User: I have a nanobody and a target, the transglycosylase SLT domain 1 from an uncultured Caudovirales phage.
Target sequence: MPAHTEAATRGDCPQHHAILKRYGLPPKIFGPIAYRESRCSFTSISAIRKSTGRPDVGLLQIQGSWKTVTHRVCRLKPNENHIVALTRPDCQLRVAAYLYADGKGLGHWRATSGTHG
Starting nanobody sequence: QVQLVQSGGGLVQAGGSLRLSCAASVRLSSFFNMGWYRQAPGKQRELVADILFNGYTEYADSGKGRFTISRDNAKNTVYLQMNRLKPEDTAVYYCHALLLQRDLPEAWGQGTQVTVSS

Structure prediction before any mutation:
């Protein structure tokens, strides 16, 4: 049964550890966060948040309210859709790296970083 | 307040090489990324390459394999090595930096002309 072997993940998205590390996101920290946030999927898009009118997007569920940050960090053209851009691994992880480095650190992922590794 | 001072550039024959430099007035650790954009006459400014705070590099397709971005933290300087230059690389090249701050300040260098003759 291929489903047993494919679905047996460690709960820390090991397939993404190299790219997390490349963008300065320690895999021992962000692997488990990525599992809890999106089940390791860069294309995961949540329901629209009532408070912001925007979804959370991608592997690390970056809030769609980060429009200006996403445009600047991902070098988007003015009319490019930042929600779509956040489904790309390069943009997702550049934004995550920026947020991790901005002084709040894991505060952007408090619910998923404080429960399990 | 952050200043980016560019040097290098000029006229070169097709197939030749140039190295652009961009010296920052603050430590490079103050930036989320630094990089190079270019603008040819009648065209929009486009990304060429950038380097993140941790040293990871990314390249636009137009220069991939021919251009190399690097940095020297001790000199607060970022370099763009451009090899196998083509007339299509003719443009004004601008150094750019995005500061690691919540209000997302950016700095631009003054620009330098690169002209590639056939």
């Amino acid at each position: 049964m291929p489903a047993h072997t494919e679905a047996a993940t460690r709960g820390d998205c090991p397939q993404h550890h190299a790219i997390l590390k490349r963008y300065g996101l320690p895999p021992k920290i962000f692997g488990p966060i990525a599992y809890r946030e999106s089940r390791c999927s860069f294309t995961s898009i949540s329901a629209i948040r009532k408070s912001t009118g925007r979804p959370d997007v991608g592997l690390l569920q970056i809030q769609g309210s980060w429009k200006t940050v996403t445009h600047r960090v991902c070098r988007l053209k003015p009319n490019e859709n930042h929600i779509v851009a956040l489904t790309r691994p390069d943009c997702q992880l550049r934004v995550a790296a920026y947020l991790y480095a901005d002084g709040k650190g894991l505060g952007h992922w408090r619910a998923t970083s404080g429960t399990h590794g | 307040q952050v200043q980016l001072v560019q040097s290098g550039g000029g006229l070169v024959q097709a197939g030749g090489s140039l190295r652009l430099s961009c010296a920052a007035s603050v430590r490079l650790s103050s930036f989320f990324n630094m990089g190079w954009y270019r603008q040819a006459p009648g065209k929009q400014r486009e990304l060429v390459a950038d380097i993140l705070f941790n040293g990871y590099t990314e390249y636009a397709d137009s220069g991939k394999g021919r251009f190399t971005i690097s940095r020297d933290n001790a000199k607060n300087t970022v370099y763009l090595q451009m090899n196998r230059l083509k007339p299509e690389d003719t443009a004004v090249y601008y150094c750019h930096a995005l500061l690691l701050q919540r209000d997302l300040p950016e700095a631009w260098g003054q620009g330098t002309q690169v002209t590639v003759s056939s």
Where does the nanobody sit, and how far can I trust what you tell me about it?

Reply: It sits on a mostly helical patch. The target's helices contribute Arg22, Tyr23, Val69, Arg72, Val73, Arg94, Ala97, Tyr98, Ala101 and Asp102, and its loops add Gly24, Trp66 and Arg75. That makes a surface rich in positive charge, with tyrosine rings and small greasy spots between. On the binder, CDR2 covers Arg22, Tyr23, Arg75 and Arg94, while CDR3 lies along Arg72, Tyr98 and Asp102. Numbers simply count along each chain, so they aren't standard antibody numbering. The structures are computed, and each verdict on binding is a prediction drawn from how a modelled interface scores; nothing here is measured.

User: Start with trial 1, which pairs N54S in CDR2 with Q101N in CDR3. Is predicted binding lost with these two?

Reply: No, it's predicted to be gained, so both substitutions carry forward. In the starting design, the binder's Asn54 side chain hydrogen-bonds to the backbone of the target's Arg22. Ser54 keeps that bond and also rests against Tyr23. At 101, the binder's backbone bonds to Tyr98 before and after. A small polar side chain seems to suit position 54, but the two changes come together, so the gain can't be assigned to either.

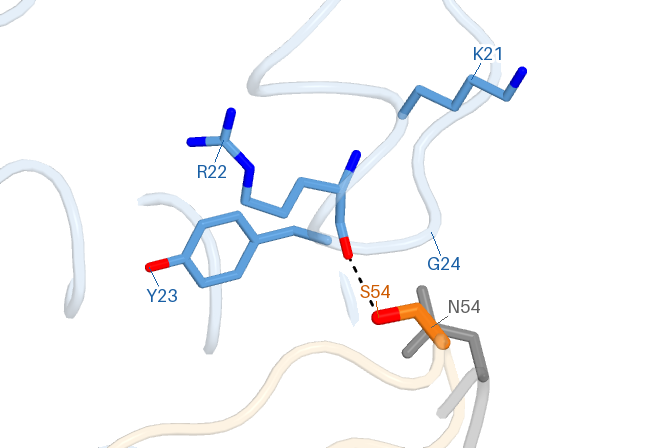
Close-up of N54S, with the old side chain in gray, the new one in orange and target residues Lys21, Arg22, Tyr23 and Gly24 in blue. Dashes in these pictures mark polar contacts in a single prediction; the text goes by what most predictions agree on, which may be fewer bonds.

User: Trial 2 makes F32M in CDR1 and L52F in CDR2. If these were made, would you call the result a stronger or weaker binder?

Reply: Much weaker, by prediction, so the best design so far stays as it was. Phe32 lies against the target's Val73, Arg94, Ala97 and Tyr98; Met32 keeps only Tyr98. Phe52 holds Leu52's contacts with Tyr23 and Arg94 and adds Ala97. The lost contacts at 32 are a plausible reason, though this pair can't show which substitution does the harm.

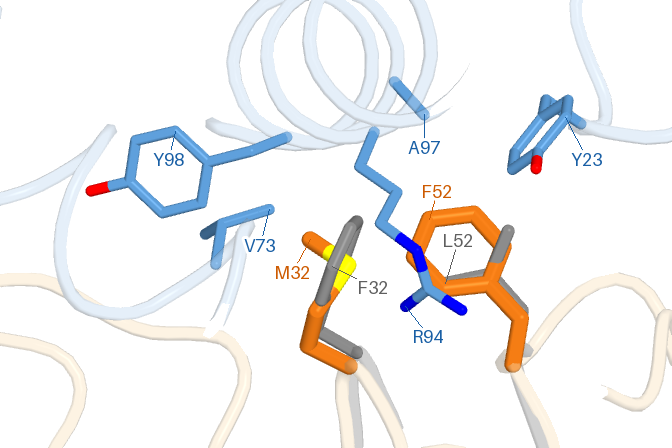
Close-up of F32M and L52F beside target residues Tyr23, Val73, Arg94, Ala97 and Tyr98.

User: In trial 3, D50Q in CDR2 comes with L104F in CDR3. Would ordering that give me a better binder than I have now?

Reply: No, a much worse one is predicted, and neither substitution is kept. The binder's Asp50 forms salt bridges with the target's Arg75 and Arg94. Leu104 touches Thr68, Val69, Arg72 and Tyr98, and its backbone bonds to Arg72. The model can't place the variant reliably, so its new contacts are unknown. Glutamine has no charge to offer two arginines, which probably matters, but Phe104 could share the blame.

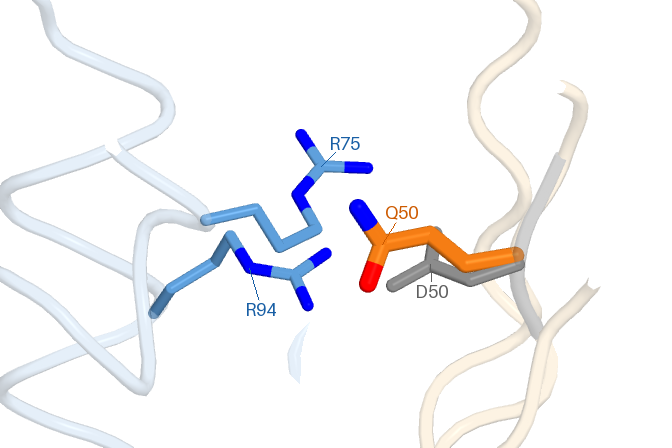
Close-up of D50Q, laid onto the earlier design's pose, beside target residues Arg75 and Arg94.

User: Trial 4 combines N33S in CDR1 with L52I in CDR2. Does predicted binding suffer?

Reply: No, it improves, and the best design so far now carries Ser33 and Ile52. Residue 33 has only a marginal contact with the target's Arg94 either way. Ile52 stays against Tyr23 but gives up Arg94. Elsewhere, Leu98 and Arg102 gain contact with Tyr98, while Glu58 loses a hydrogen bond to Tyr23 and Asn101 loses its backbone bond to Tyr98. That mixed tally doesn't explain the gain, and the pair leaves the credit undivided.

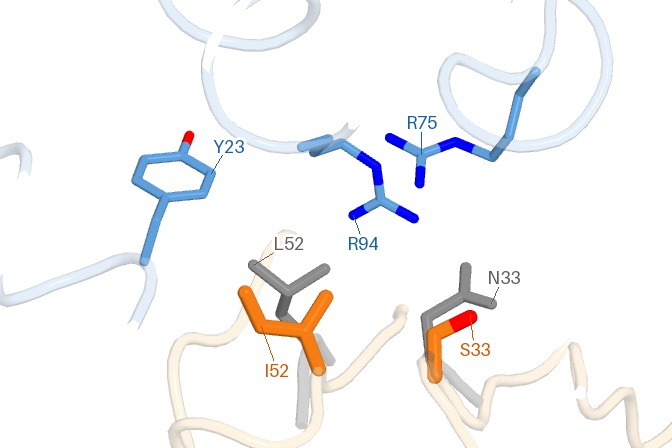
Close-up of N33S and L52I beside target residues Tyr23, Arg75 and Arg94.

User: Trial 5 is a single substitution in CDR3, L98G. Stronger or weaker?

Reply: Far weaker, by prediction, and the best design so far is unchanged. Leu98 lies against the target's Arg72, Val73 and Tyr98. Glycine has no side chain to do that, and no steady contact remains at 98. Glu106 picks up a salt bridge with Arg72, which evidently doesn't compensate in the model. The likely reason is the missing greasy side chain.

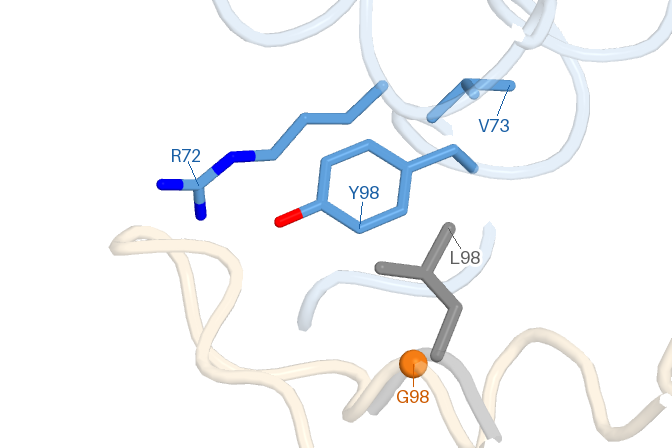
Close-up of L98G beside target residues Arg72, Val73 and Tyr98.

User: Trial 6 is L104P, also in CDR3. Would I get a better binder by ordering it?

Reply: No, an equivalent one is predicted, so Leu104 stays. In the best design so far, Leu104 has only a slight contact with the target's Arg72, and Pro104 has no steady one. Neighbors shift: Pro105 and Glu106 now touch Arg72 and Leu100 touches Tyr98, while Arg102 leaves Tyr98. With so little resting on side chain 104 here, a neutral result is unsurprising.

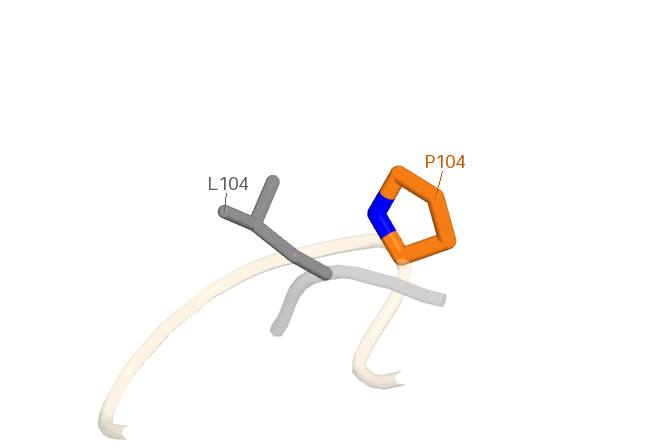
Close-up of L104P, with no target residue near enough to be drawn.

User: Trial 7 puts S54L in CDR2 together with E106Q in CDR3. Is binding lost?

Reply: Yes, predicted binding declines sharply, and both are dropped. Ser54's side chain bonds to the backbone of the target's Arg22 and rests on Tyr23. Leu54 does neither and touches Gly24 instead. Glu106 has a faint contact with Arg72 that Gln106 lacks. Leucine can't make a side-chain hydrogen bond, which is a reasonable suspect, though E106Q may contribute.

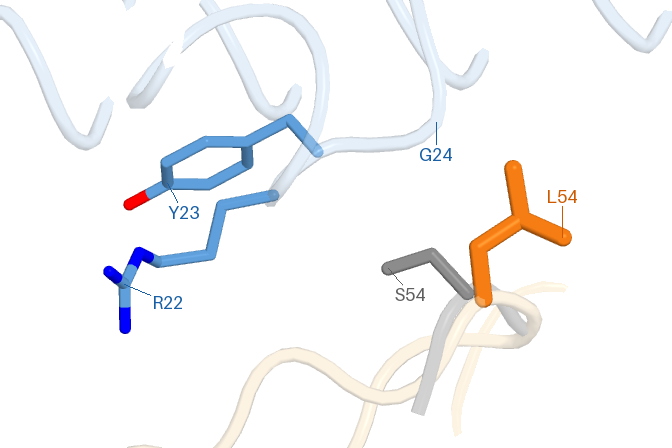
Close-up of S54L beside target residues Arg22, Tyr23 and Gly24.

User: Trial 8 returns to position 98 with L98I. How would you rate the result, stronger or weaker?

Reply: Neither; it's predicted to be comparable, so Leu98 remains. Ile98 keeps its contact with the target's Arg72 but loses Val73 and Tyr98, while Glu106 gains contact and a salt bridge with Arg72. Set beside L98G, this suggests that the position needs a greasy side chain but tolerates a change in its shape.

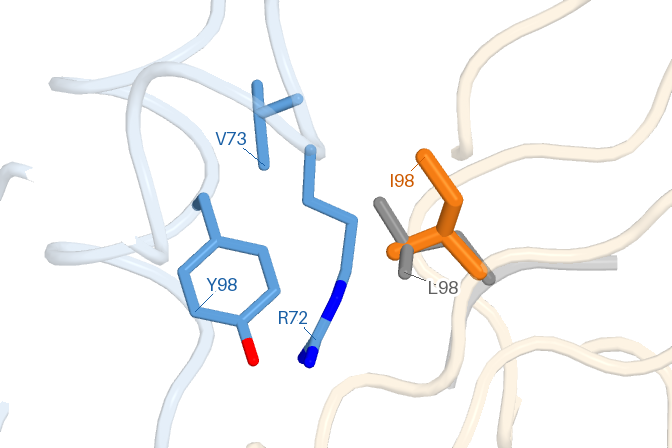
Close-up of L98I beside target residues Arg72, Val73 and Tyr98.

User: Trial 9 changes two CDR2 residues, D50W and F53R. Would that be an improvement on what I have?

Reply: No, a far worse binder is predicted, and neither is kept. Asp50 holds its salt bridges with the target's Arg75 and Arg94, and Phe53 lies against Gly24, Ala97 and Ala101. The variant has no reliable modelled placement. Tryptophan removes the negative charge facing two arginines, and F53R adds a positive charge to a binder facing a positive surface. Either could be responsible.

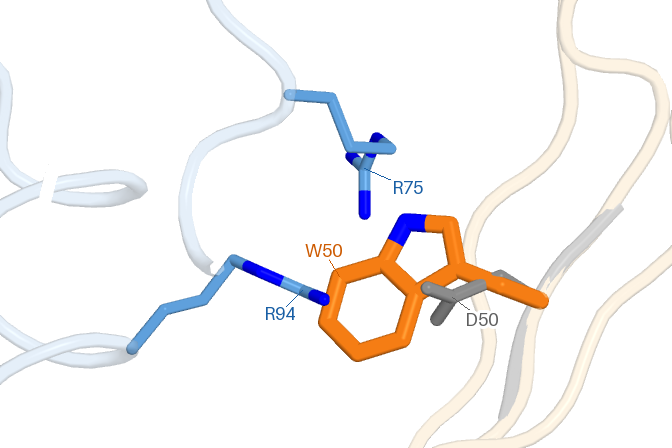
Close-up of D50W, laid onto the earlier design's pose, beside target residues Arg75 and Arg94.

User: Trial 10 is Y56D in CDR2. Is predicted binding lost?

Reply: Yes, it declines, clearly though less drastically than in trial 9, and Tyr56 stays. Tyr56 touches the target's Arg22 and Tyr23; Asp56 reaches only Arg22. Ser54 also loses its contact with Tyr23. Aspartate's negative charge near Arg22 doesn't appear to make up for the lost ring.

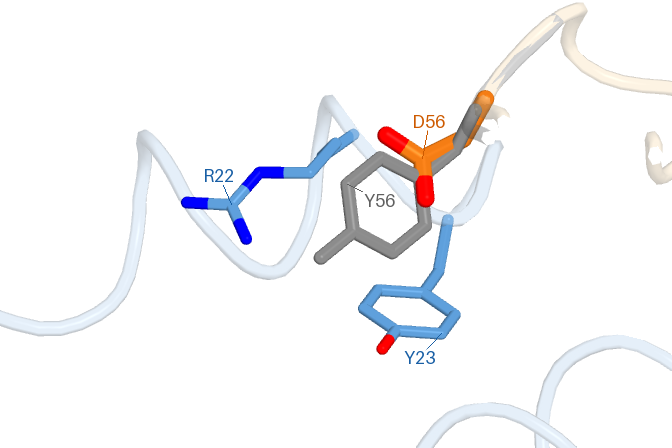
Close-up of Y56D beside target residues Arg22 and Tyr23.

User: Trial 11 makes L99V and L100F, neighbors in CDR3. Stronger or weaker binder?

Reply: Comparable, by prediction, so both leucines stay. The backbones at 99 and 100 bond to the target's Tyr98 before and after, and residue 100 rests on Ala101 in both cases. The contacts are unchanged, which fits a neutral result.

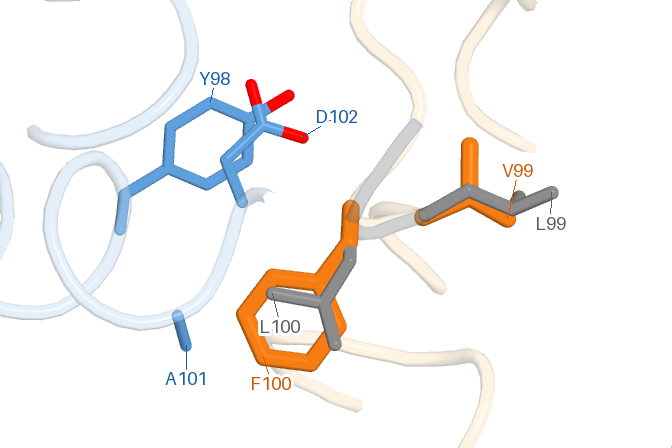
Close-up of L99V and L100F beside target residues Tyr98, Ala101 and Asp102.

User: Trial 12 tests S54W on its own. Does it give me a better binder?

Reply: No, a far worse one is predicted, and Ser54 stays. Trp54 keeps the hydrogen bond to the backbone of the target's Arg22 and the contact with Tyr23, and even adds Gly24 and Ala97. But Ile52 loses Tyr23 and Phe53 loses Gly24. The large side chain may be displacing its neighbors, so more contact at one position needn't mean a better interface.

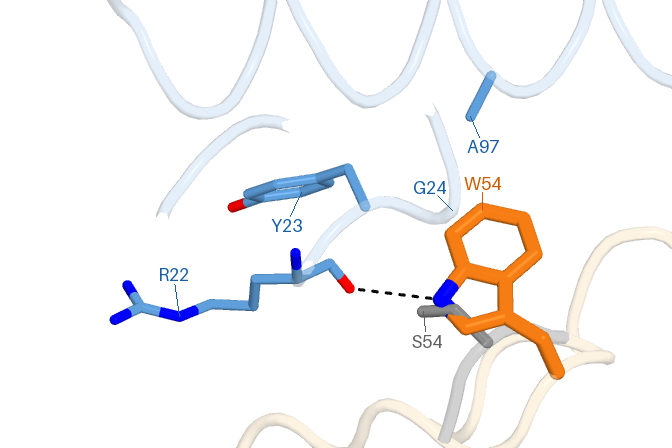
Close-up of S54W beside target residues Arg22, Tyr23, Gly24 and Ala97.

User: Trial 13 is I52F alone. Does binding decline?

Reply: Yes, steeply, by prediction, and Ile52 stays. Phe52 keeps the contact with the target's Tyr23 and adds Arg94, while Phe53 loses Gly24. The contacts at 52 don't account for the drop; the ring's extra bulk is a possible cause. This also casts suspicion on L52F in trial 2, without clearing F32M.

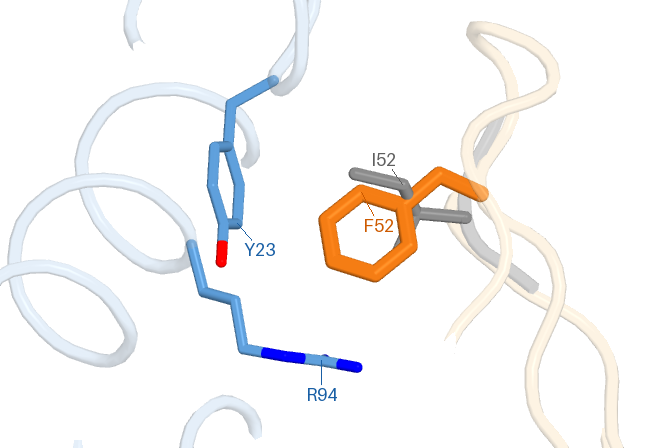
Close-up of I52F beside target residues Tyr23 and Arg94.

User: Trial 14 pairs Y56H in CDR2 with L104F in CDR3. What do you call that, stronger or weaker?

Reply: Neither; about the same is predicted, so the best design so far stands. His56 still touches the target's Arg22 and Tyr23 and adds a hydrogen bond to Tyr23. Phe104 loses Leu104's slight contact with Arg72. Histidine is also an aromatic ring, which may be why it serves where aspartate doesn't. Phe104 is tolerated in this pairing, which makes D50Q the likelier culprit in trial 3.

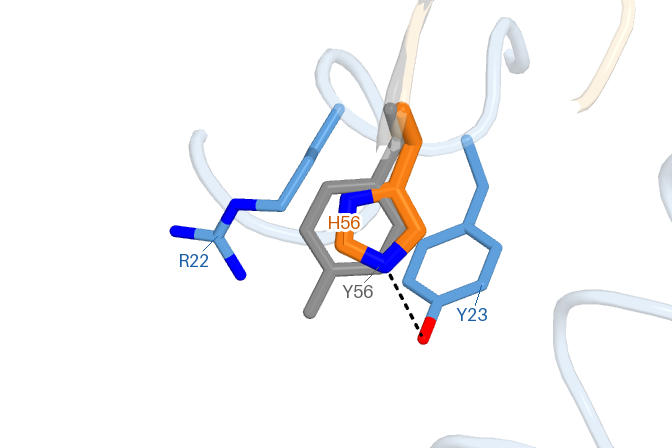
Close-up of Y56H beside target residues Arg22 and Tyr23.

User: Trial 15 is F53L in CDR2. Would I have a better binder than now?

Reply: Yes, a better one is predicted, and Leu53 carries forward. Phe53 touches the target's Gly24, Ala97 and Ala101, whereas Leu53 only grazes Ala101. Leu100 gains Tyr98, but Leu98 and Arg102 lose it. The contacts don't explain this gain. What they do show is that the large ring at 53 isn't required.

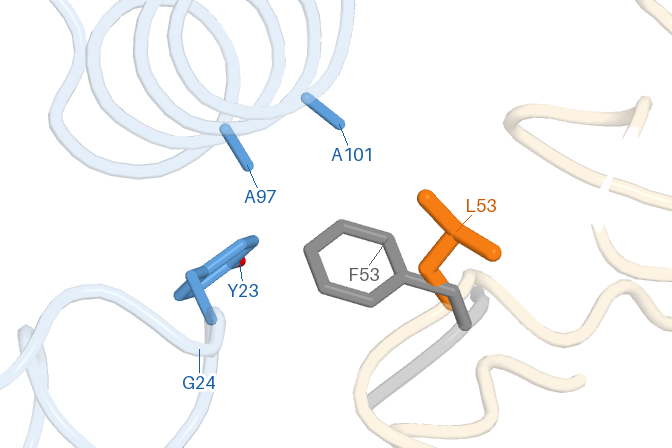
Close-up of F53L beside target residues Tyr23, Gly24, Ala97 and Ala101.

User: Last, trial 16 joins I52Y in CDR2 with E106S in CDR3. Is binding lost?

Reply: Yes, a large decline is predicted, and neither is kept. Ile52 rests on the target's Tyr23, and Glu106 barely meets Arg72. The variant can't be placed with confidence, so its contacts can't be read. Another bulky ring at 52 fits the pattern of I52F, but E106S could also contribute.

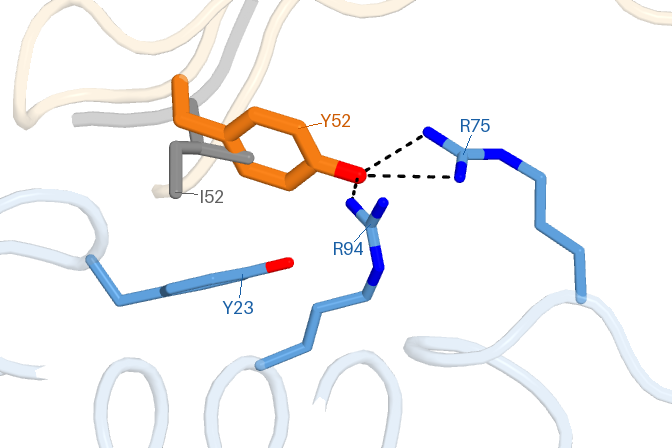
Close-up of I52Y beside target residues Tyr23, Arg75 and Arg94.

User: So which design comes out best, and what does this target want from a binder?

Reply: The best is the trial 15 design, which carries N33S, L52I, F53L, N54S and Q101N and is predicted to bind far better than the start.
Final nanobody sequence: QVQLVQSGGGLVQAGGSLRLSCAASVRLSSFFSMGWYRQAPGKQRELVADIILSGYTEYADSGKGRFTISRDNAKNTVYLQMNRLKPEDTAVYYCHALLLNRDLPEAWGQGTQVTVSS

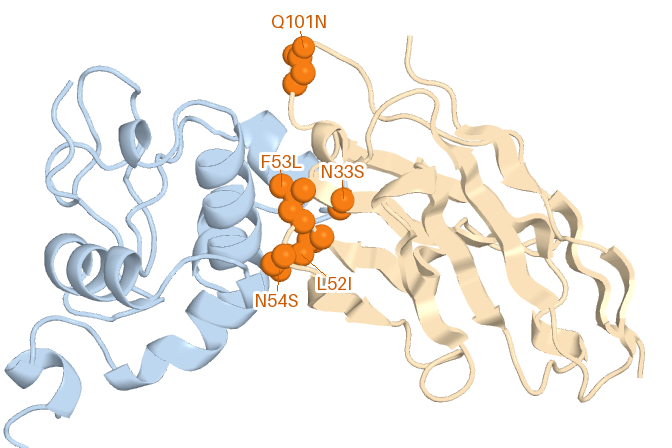
The whole final complex, with the target in pale blue, the binder in pale orange and the side chains that differ from the start as orange spheres.

The predictions favor negative charge facing the target's Arg75 and Arg94. Asp50 supplies it, and both trials that remove it fare far worse, though each includes a second substitution. Glu58 also pairs with Arg75 in the final model, and Arg102 pairs with the target's Asp102; neither is tested, so keeping them is the cautious choice.

Around Tyr23, they favor a compact greasy residue at 52, a small polar one at 54 that bonds to the backbone of Arg22, and an aromatic ring at 56. Avoid aromatics at 52, leucine or tryptophan at 54 and aspartate at 56. Position 53 does better with leucine than phenylalanine, while arginine there is suspect but never tested alone.

In CDR3, keep a greasy side chain at 98: leucine and isoleucine serve, glycine doesn't. Leucine or phenylalanine works at 100, where the contacts are with Tyr98 and Ala101. Position 104 looks forgiving. Phe32 covers a broad patch and is worth keeping, but its own importance remains unproven, as does that of Glu106.